# Mutating a helical minibinder against molybdopterin synthase

The starting design is a 63-residue minibinder that lays two helices and their connecting loop against the catalytic subunit of molybdopterin synthase from Neorhodopirellula. All structures here are models, and every effect on binding comes from a computed score rather than an experiment.

Target sequence, possibly a single domain of the protein: MDERPIETLVEVRVTNGPIHSPYPFPPASIDNAGAVIMFRGIVRPNEKSIDVEDLNAAREKPIEGLKYQVYQPMTTRELTRLAAAQAQRHGILAVDVDHSEGFVAAGECSFVLQVAGEHRDEAIRFIDEFIVEMKRQVPIWKVPRWQISRT

Starting binder: SKKEELIEELESELKEFMRQADEFLKENKDDPDQKENINRNKRLVKRWEKEYKEEIEEIEKEE

The two are predicted to dock like this:
């Protein structure tokens, strides 16, 4: 007895490099949706760096981008497990997760989460909780590529 | 058998994951900006090793 795959669409991808756009949900998968929300994670042009002379101080330093290291196939499996579990927990109709691996330049998109809910409340709760749990549980490591001085 | 094939697949996945985790740790062991990720990595490795072993044991119990 497995209720998840038949009633809730769960799609997960790990994409090498930046993510350009999400794929629309098939209309049948969101027939009863009252809300579709897309969250895009954009690589900021700065990243916090620990000051080795004062470990209680962190300051923003400019980056060229972030290199995302993942552990395949574990990263995809863990994203899928989390998306399916959280979709069931919140009663989500459809979820599509796309996260980058490899280098993503500042200003480019590294993460897309598209969620369809019957109503907006569960979709919003899903997005908030999923992102927190993804950062906690899924092996995705961001490694800054710091800008070198302007020489 | 299907049981043996599934167990071999899980063991292969765990071995590959452990190799990738060890590579990350070696590459970043002296980087102060990666200290939190190193600690998270070590915690996740322990969790997954336990979960994989438990899954294999569960499969071995099935007739």
């Amino acid at each position: 007895m497995d209720e998840r795959p038949i009633e809730t669409l769960v799609e997960v991808r790990v994409t090498n490099g930046p993510i350009h756009s999400p794929y629309p949900f098939p209309p049948a998968s969101i027939d009863n949706a009252g809300a579709v929300i897309m969250f895009r994670g954009i690589v900021r042009p700065n990243e916090k760096s620990i000051d080795v002379e004062d470990l209680n101080a962190a300051r923003e330093k400019p980056i060229e981008g972030l290199k995302y290291q993942v552990y395949q196939p574990m990263t995809t499996r863990e994203l899928t497990r989390l998306a399916a579990a959280q979709a069931q927990r919140h009663g989500i109709l459809a979820v599509d997760v796309d996260h980058s691996e490899g280098f993503v330049a500042a200003g480019e998109c590294s993460f897309v989460l598209q969620v369809a809910g019957e109503h907006r409340d569960e979709a919003i709760r899903f997005i908030d909780e999923f992102i927190v749990e993804m950062k906690r549980q899924v092996p995705i490591w961001k490694v800054p590529r710091w800008q070198i001085s302007r020489t | 058998s299907k049981k043996e094939e599934l167990i071999e697949e899980l063991e292969s996945e765990l071995k590959e994951f452990m190799r990738q985790a060890d590579e990350f740790l070696k590459e970043n062991k002296d980087d102060p900006d990666q200290k939190e990720n190193i600690n998270r990595n070590k915690r996740l490795v322990k969790r997954w090793e336990k979960e994989y072993k438990e899954e294999i044991e569960e499969i071995e119990k099935e007739e």

On the binder's first helix, Phe17, Gln20, Ala21 and Phe24 gather around target Tyr71, while Glu13 forms a salt bridge with target Arg77. On the second helix, Asn37, Arg40, Asn41 and Leu44 lie against target Trp141, and Trp48 and Tyr52 cover target Met74. Between the helices, Pro32 and Asp33 reach target Ser49, Ile50 and Val52.

Each variant is made from the best design so far, the incumbent, and compared with it. Residues belong to the binder unless identified as the target's.

## Phe24Met + Arg47Lys

Phe24Met + Arg47Lys leaves predicted binding essentially unchanged, and the starting design remains the incumbent. On the first helix, methionine supplies a flexible nonpolar surface that meets target Gln69, Tyr71 and Trp141, as phenylalanine does. On the second, Lys47 preserves the salt bridge to target Glu78 and still sits near the like charge of target Arg81, but lacks arginine's hydrogen bond to the backbone of target Gln137.

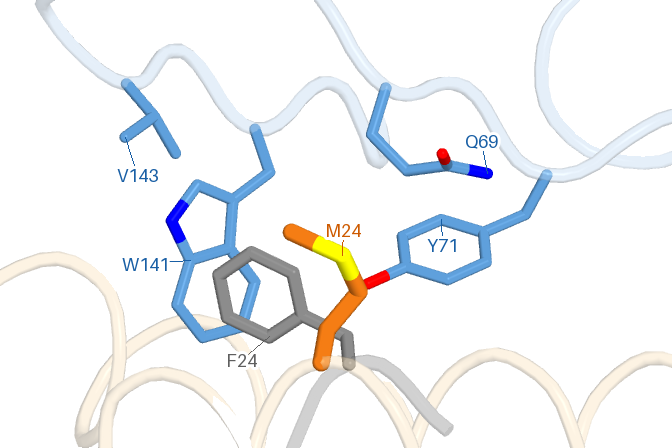
Phe24Met, with the old side chain in gray, the new one in orange, and target Gln69, Tyr71, Trp141 and Val143 in blue. Here and below, any dashes link polar atoms that lie close in one sampled model; the discussion ignores those that don't recur across predictions.

## Glu27Asp + Pro32Val + Asp33Arg

With Glu27Asp + Pro32Val + Asp33Arg, computed binding goes down sharply, and the mutations are dropped. In the incumbent, Glu27 only grazes target Gln69, Pro32 rests on target Val52, and Asp33 hydrogen-bonds to target Ser49 and the backbone of target Ile50. The variant cannot be placed reliably on the target. Removing a rigid proline or replacing a small hydrogen-bond acceptor with a long cation could upset the loop, but the effects cannot be separated.

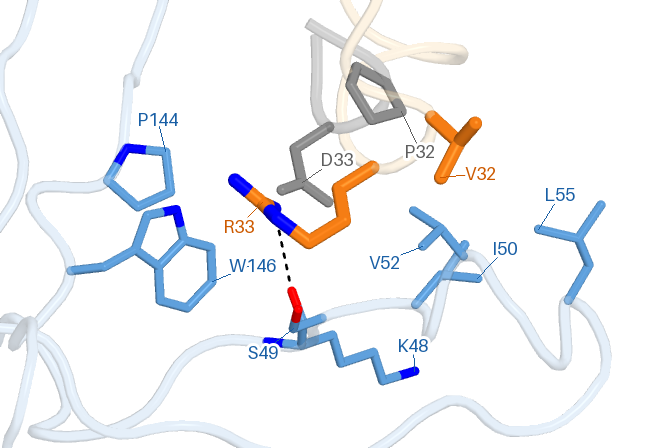
Asp33Arg and Pro32Val beside target Ser49, Ile50, Val52 and neighboring residues.

## Arg47Gln

Arg47Gln scores about level with the incumbent and is not kept. Glutamine makes no lasting contact, giving up the salt bridge to target Glu78 and the backbone hydrogen bond to target Gln137. It also removes a positive charge from beside target Arg81, so lost attraction and relieved repulsion may roughly cancel.

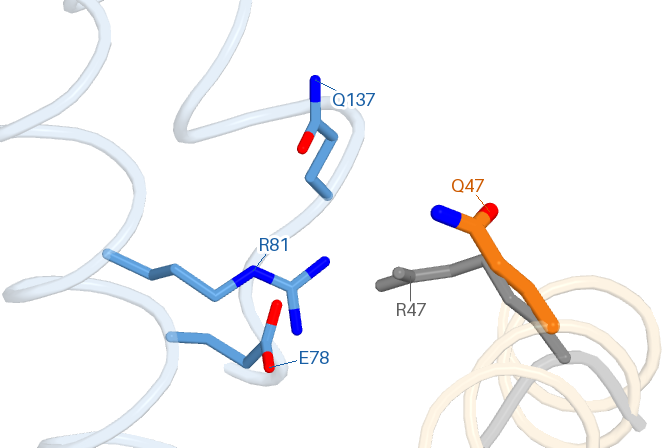
Arg47Gln with target Glu78, Arg81 and Gln137.

## Glu13Arg

Glu13Arg is expected to reduce affinity greatly, so the incumbent stands. Glu13 lies against target Pro73 and pairs with target Arg77, whereas the variant has no dependable bound model. The likely cause is charge reversal, which would set one arginine against another where there had been an attraction.

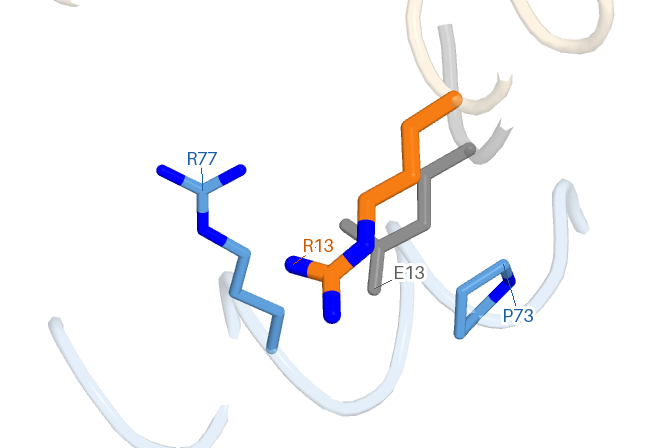
Glu13Arg with target Pro73 and Arg77.

## Arg40Lys

Arg40Lys is computed to be favorable, and this variant becomes the incumbent. Both side chains touch target Trp141 and hydrogen-bond to the backbone of target Lys135, but lysine also engages the backbone of target Val138. Its compact ammonium group probably fits among these carbonyl oxygens better than the broad, flat end of arginine. Along the same helix, Asn37 and Arg43 gain hydrogen bonds to the backbone of target Lys142 and Arg136, respectively, while Leu44 loses touch with target Trp141.

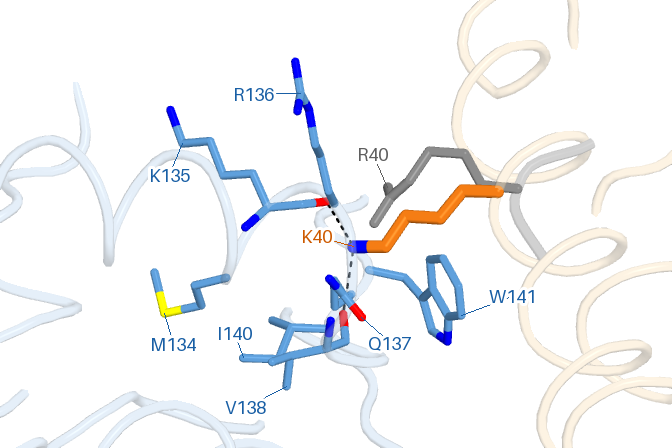
Arg40Lys beside target Lys135, Val138, Trp141 and their neighbors.

## Gln20Met + Pro32Met + Arg47Gln

For Gln20Met + Pro32Met + Arg47Gln, predicted binding is much weaker, and the variant is discarded. No trustworthy bound arrangement emerges. In the incumbent, Gln20 touches target Tyr71 and hydrogen-bonds to the backbone of target Gln72, Pro32 brushes target Ile50, and Arg47 pairs with target Glu78. Since Arg47Gln alone is neutral in the starting design, suspicion falls on losing the Gln20 amide or the loop's proline, though neither is tested alone.

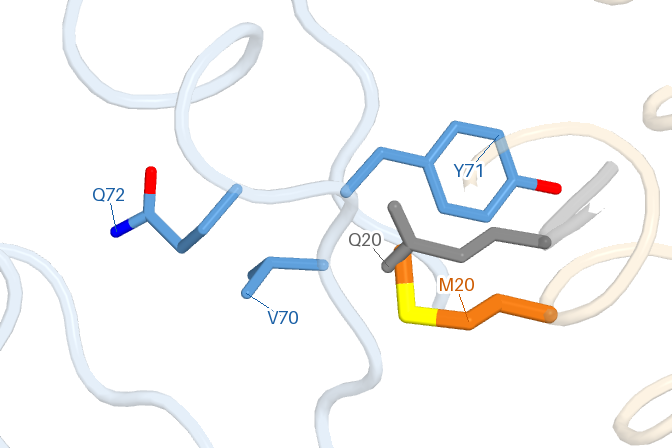
Gln20Met near target Val70, Tyr71 and Gln72, with the variant superimposed on the earlier design's pose.

## Gln34Lys + Lys40Gln + Asn41Asp

Gln34Lys + Lys40Gln + Asn41Asp scores far below the incumbent and is set aside. Its position on the target is uncertain, leaving only the old contacts as a guide. Gln34 skims target Lys142, Val143 and Pro144, Lys40 bonds to the target backbone, and Asn41 hydrogen-bonds to target Tyr71 while touching target Trp141. Removing the lysine's charge from the carbonyls could be costly, as could pressing a carboxylate against aromatic rings.

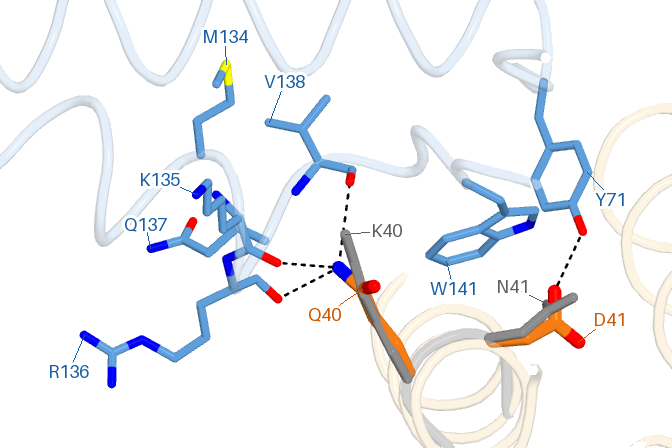
Lys40Gln and Asn41Asp with target residues including Tyr71, Lys135, Val138 and Trp141.

## Phe17Tyr + Asn28Tyr

Phe17Tyr + Asn28Tyr is expected to enhance affinity, and both mutations join Lys40 in the incumbent. Phe17 touches target Tyr71 and Met74. Tyr17 instead lies against target Pro73 and Met74, and its hydroxyl allows hydrogen bonds to target Arg77 and the backbone of target Met74.

Farther along the first helix, Asn28 has no persistent partner, but the larger Tyr28 reaches target Val143 and hydrogen-bonds to target Gln69. Either tyrosine, or both, may explain the gain, which comes despite Gln20 losing its backbone hydrogen bond to target Gln72.

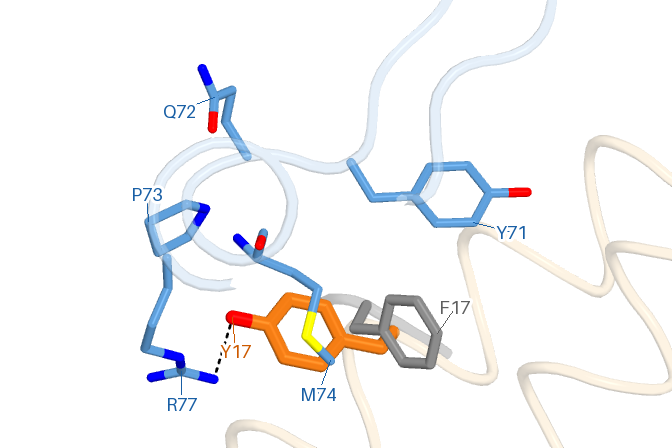
Phe17Tyr with target Tyr71, Gln72, Pro73, Met74 and Arg77.

## Phe24Val

Phe24Val is computed to be unfavorable, so phenylalanine stays. Valine keeps contact with target Trp141 but exchanges target Gln69 for target Tyr71. Given that methionine is tolerated here, the missing ring is unlikely to be the whole explanation. Valine may be too short, and its branching next to the backbone is less suited to a helix.

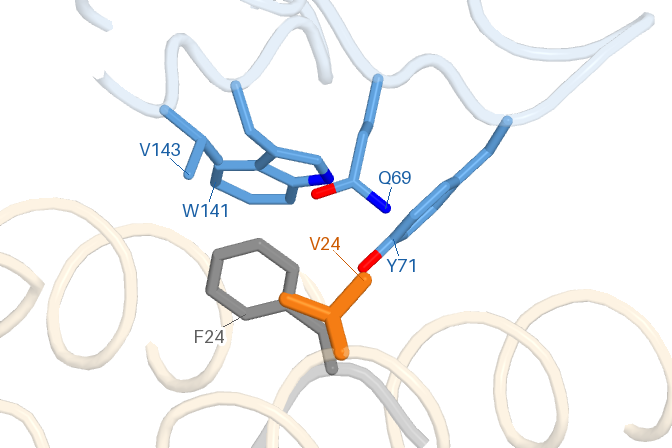
Phe24Val with target Gln69, Tyr71, Trp141 and Val143.

## Glu13Gln + Pro32Phe

Glu13Gln + Pro32Phe scores below the incumbent and is not carried forward. The salt bridge to target Arg77 becomes a hydrogen bond from a neutral amide. In the loop, Phe32 meets target Val52 and Leu55, where proline meets target Ile50. A preference for negative charge at position 13 would fit both this result and Glu13Arg, although the loop mutation may contribute.

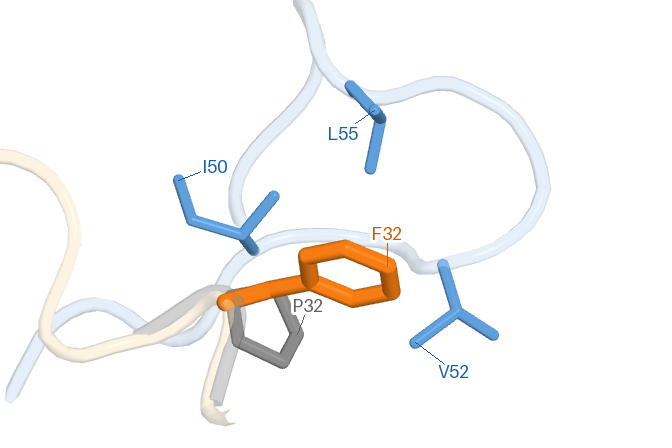
Pro32Phe with target Ile50, Val52 and Leu55.

## Gln20His + Gln34Arg

With Gln20His + Gln34Arg, computed binding goes down, and the incumbent holds. His20 retains the contact with target Tyr71 and adds target Trp141, while Arg34 gives up target Val143 without finding a stable partner. The binder also shifts, moving Tyr17 from target Pro73 and Met74 toward target Tyr71, Pro139 and Trp141. Amid this rearrangement, no single contact accounts for the loss.

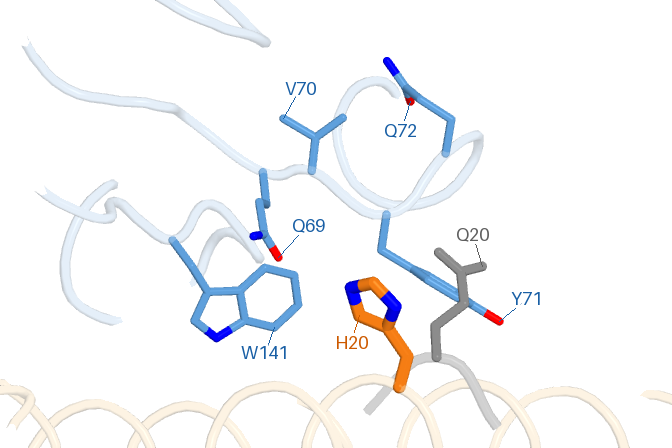
Gln20His with target Gln69, Val70, Tyr71, Gln72 and Trp141.

## Ala21Val + Asn37Glu + Asn41His

Ala21Val + Asn37Glu + Asn41His makes predicted binding much stronger, and all three mutations enter the incumbent. Val21 offers a larger nonpolar group to target Tyr71, which alanine also touches. Glu37, like asparagine, lies against target Trp141 and hydrogen-bonds to the backbone of target Lys142, possibly more firmly because a carboxylate is a strong acceptor.

His41 changes partners the most. It trades the hydrogen bond to target Tyr71 for one to the backbone of target Ile140, and its ring spans target Pro139, Ile140 and Trp141. Elsewhere, Leu25 reaches target Trp141 and Tyr28 loses its hydrogen bond to target Gln69. A closer fit along the target strand is a plausible explanation, but the credit belongs to the set.

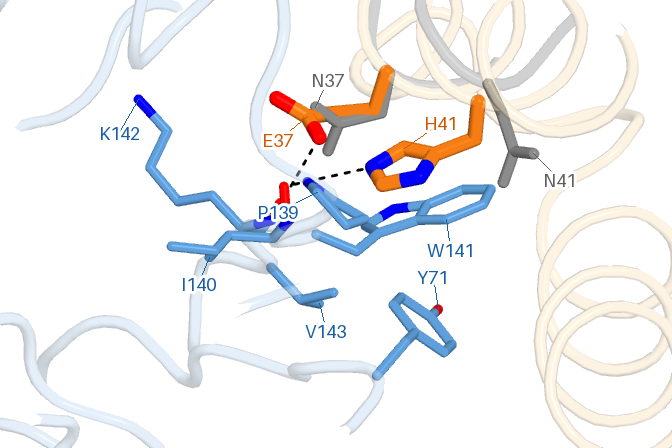
Asn41His and Asn37Glu with target Tyr71 and the target segment from Pro139 to Val143.

## Met18Leu + Phe24Gln + Asp33Asn

Met18Leu + Phe24Gln + Asp33Asn makes little difference to computed binding and is not adopted. Position 18 has no regular target partner in either form. Gln24 keeps contact with target Trp141 while losing target Gln69, again suggesting that a fairly long side chain can stand in for the ring. Asn33 reproduces aspartate's hydrogen bonds to target Ser49 and the backbone of target Ile50, so negative charge appears dispensable there.

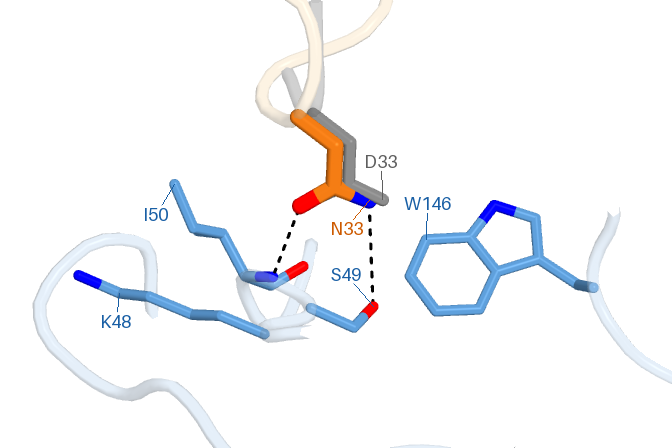
Asp33Asn with target Lys48, Ser49, Ile50 and Trp146.

## Ile38Val

Ile38Val scores on a par with the incumbent, which is retained. Both residues reach target Trp141 from the second helix, so the extra carbon of isoleucine seems to add little.

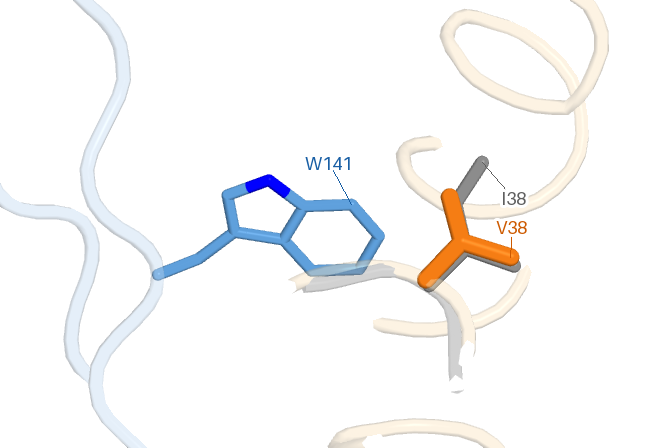
Ile38Val beside target Trp141.

## Glu37Arg

Glu37Arg is computed to be strongly unfavorable, and glutamate stays. Arginine still touches target Trp141 but loses the backbone hydrogen bond to target Lys142. The first helix is affected too: Val21 parts from target Tyr71, and Phe24 from target Gln69 and Trp141. Asparagine and glutamate can both accept a hydrogen bond from a backbone NH, whereas the arginine side chain cannot, which suggests that this position needs an acceptor. Added bulk and positive charge may also matter.

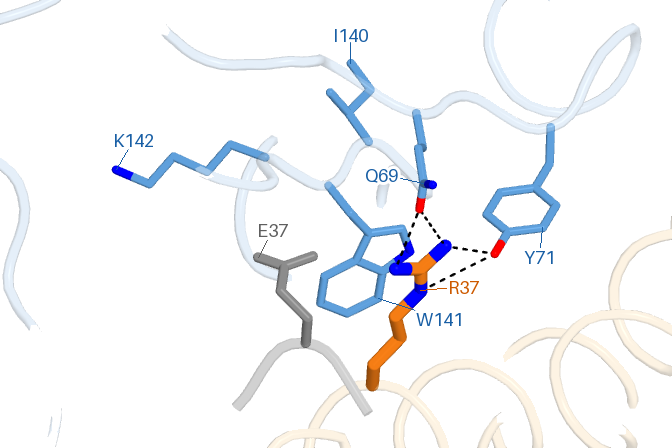
Glu37Arg with target Gln69, Tyr71, Ile140, Trp141 and Lys142.

## Asp33Asn + Ile38Val + Leu44Val

Asp33Asn + Ile38Val + Leu44Val is expected to reduce affinity substantially and is rejected. Asn33 here lacks the hydrogen bond to target Ser49, while Val38 still meets target Trp141. Val44 keeps leucine's contact with target Pro139 but no longer reaches target Gln137, and His41 loses its hold on target Ile140, including the backbone hydrogen bond. Because the first two mutations are tolerated in other variants, Leu44Val is the leading suspect, though a combined effect remains possible.

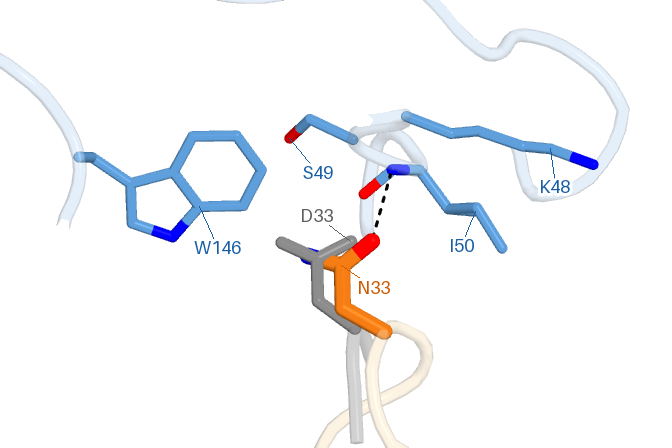
Asp33Asn in this variant, beside target Lys48, Ser49, Ile50 and Trp146.

## Gln34Asn + Leu44Phe + Tyr52Leu

For Gln34Asn + Leu44Phe + Tyr52Leu, predicted binding is far weaker, leaving the incumbent in place. Asn34 exchanges a hydrogen bond to target Trp141 for contacts with target Val143, Pro144 and Trp146, while neighboring Asp33 loses target Ser49. Phe44 stays on target Pro139 but meets target Val138 in place of target Gln137. Leu52 loses tyrosine's contact with target Met74 and, lacking a hydroxyl, merely brushes target Arg77 instead of hydrogen-bonding to it. Any of these changes could contribute to the decline.

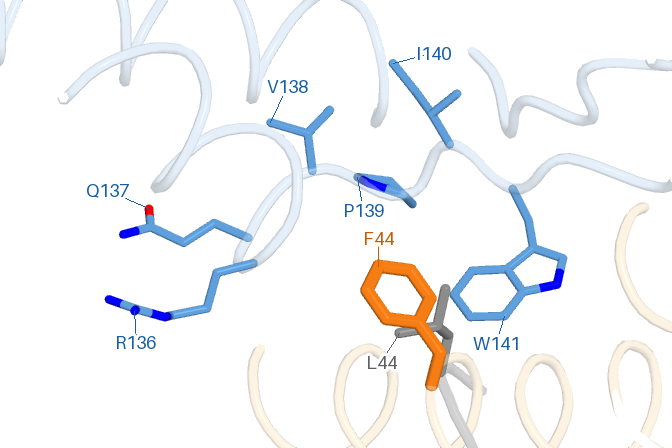
Leu44Phe beside target residues Arg136 through Trp141, with the old binder superimposed on the new pose.

## The final design

The best design carries Phe17Tyr + Ala21Val + Asn28Tyr + Asn37Glu + Arg40Lys + Asn41His. Its predicted binding is much stronger than that of the starting design, and its interface is modelled with confidence.

Final binder: SKKEELIEELESELKEYMRQVDEFLKEYKDDPDQKEEINKHKRLVKRWEKEYKEEIEEIEKEE

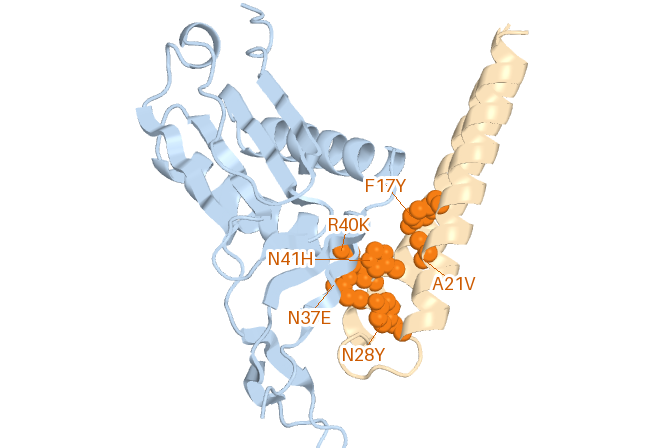
The final complex, with the target in pale blue, the binder in pale orange, and side chains that differ from the start as orange spheres.

## What the predictions favor

The predictions favor a binder that covers target Tyr71 and Trp141 while hydrogen-bonding to the target backbone from Lys135 to Lys142. The first helix supplies much of the cover through aromatic and aliphatic side chains: Tyr17, Val21, Phe24, Leu25 and Tyr28. The second supplies the backbone partners, with an acceptor such as glutamate at 37, lysine at 40 and histidine at 41. Around target Met74 and Arg77, the favored arrangement has an acid at 13 and aromatic rings at 48 and 52. Single mutations support the choices at 13, 37 and 40, whereas those at 17, 21, 28 and 41 rest on combinations.

There is latitude at 47, at 38 for valine, at 24 for methionine or glutamine, and in one combination at 33 for asparagine. The predictions argue most directly against arginine at 13 or 37 and valine at 24. Less certainly, since the mutations come in groups, they favor leaving Gln20, Pro32, Gln34, Leu44 and Tyr52 alone and avoiding arginine at 33, glutamine at 40 and aspartate at 41.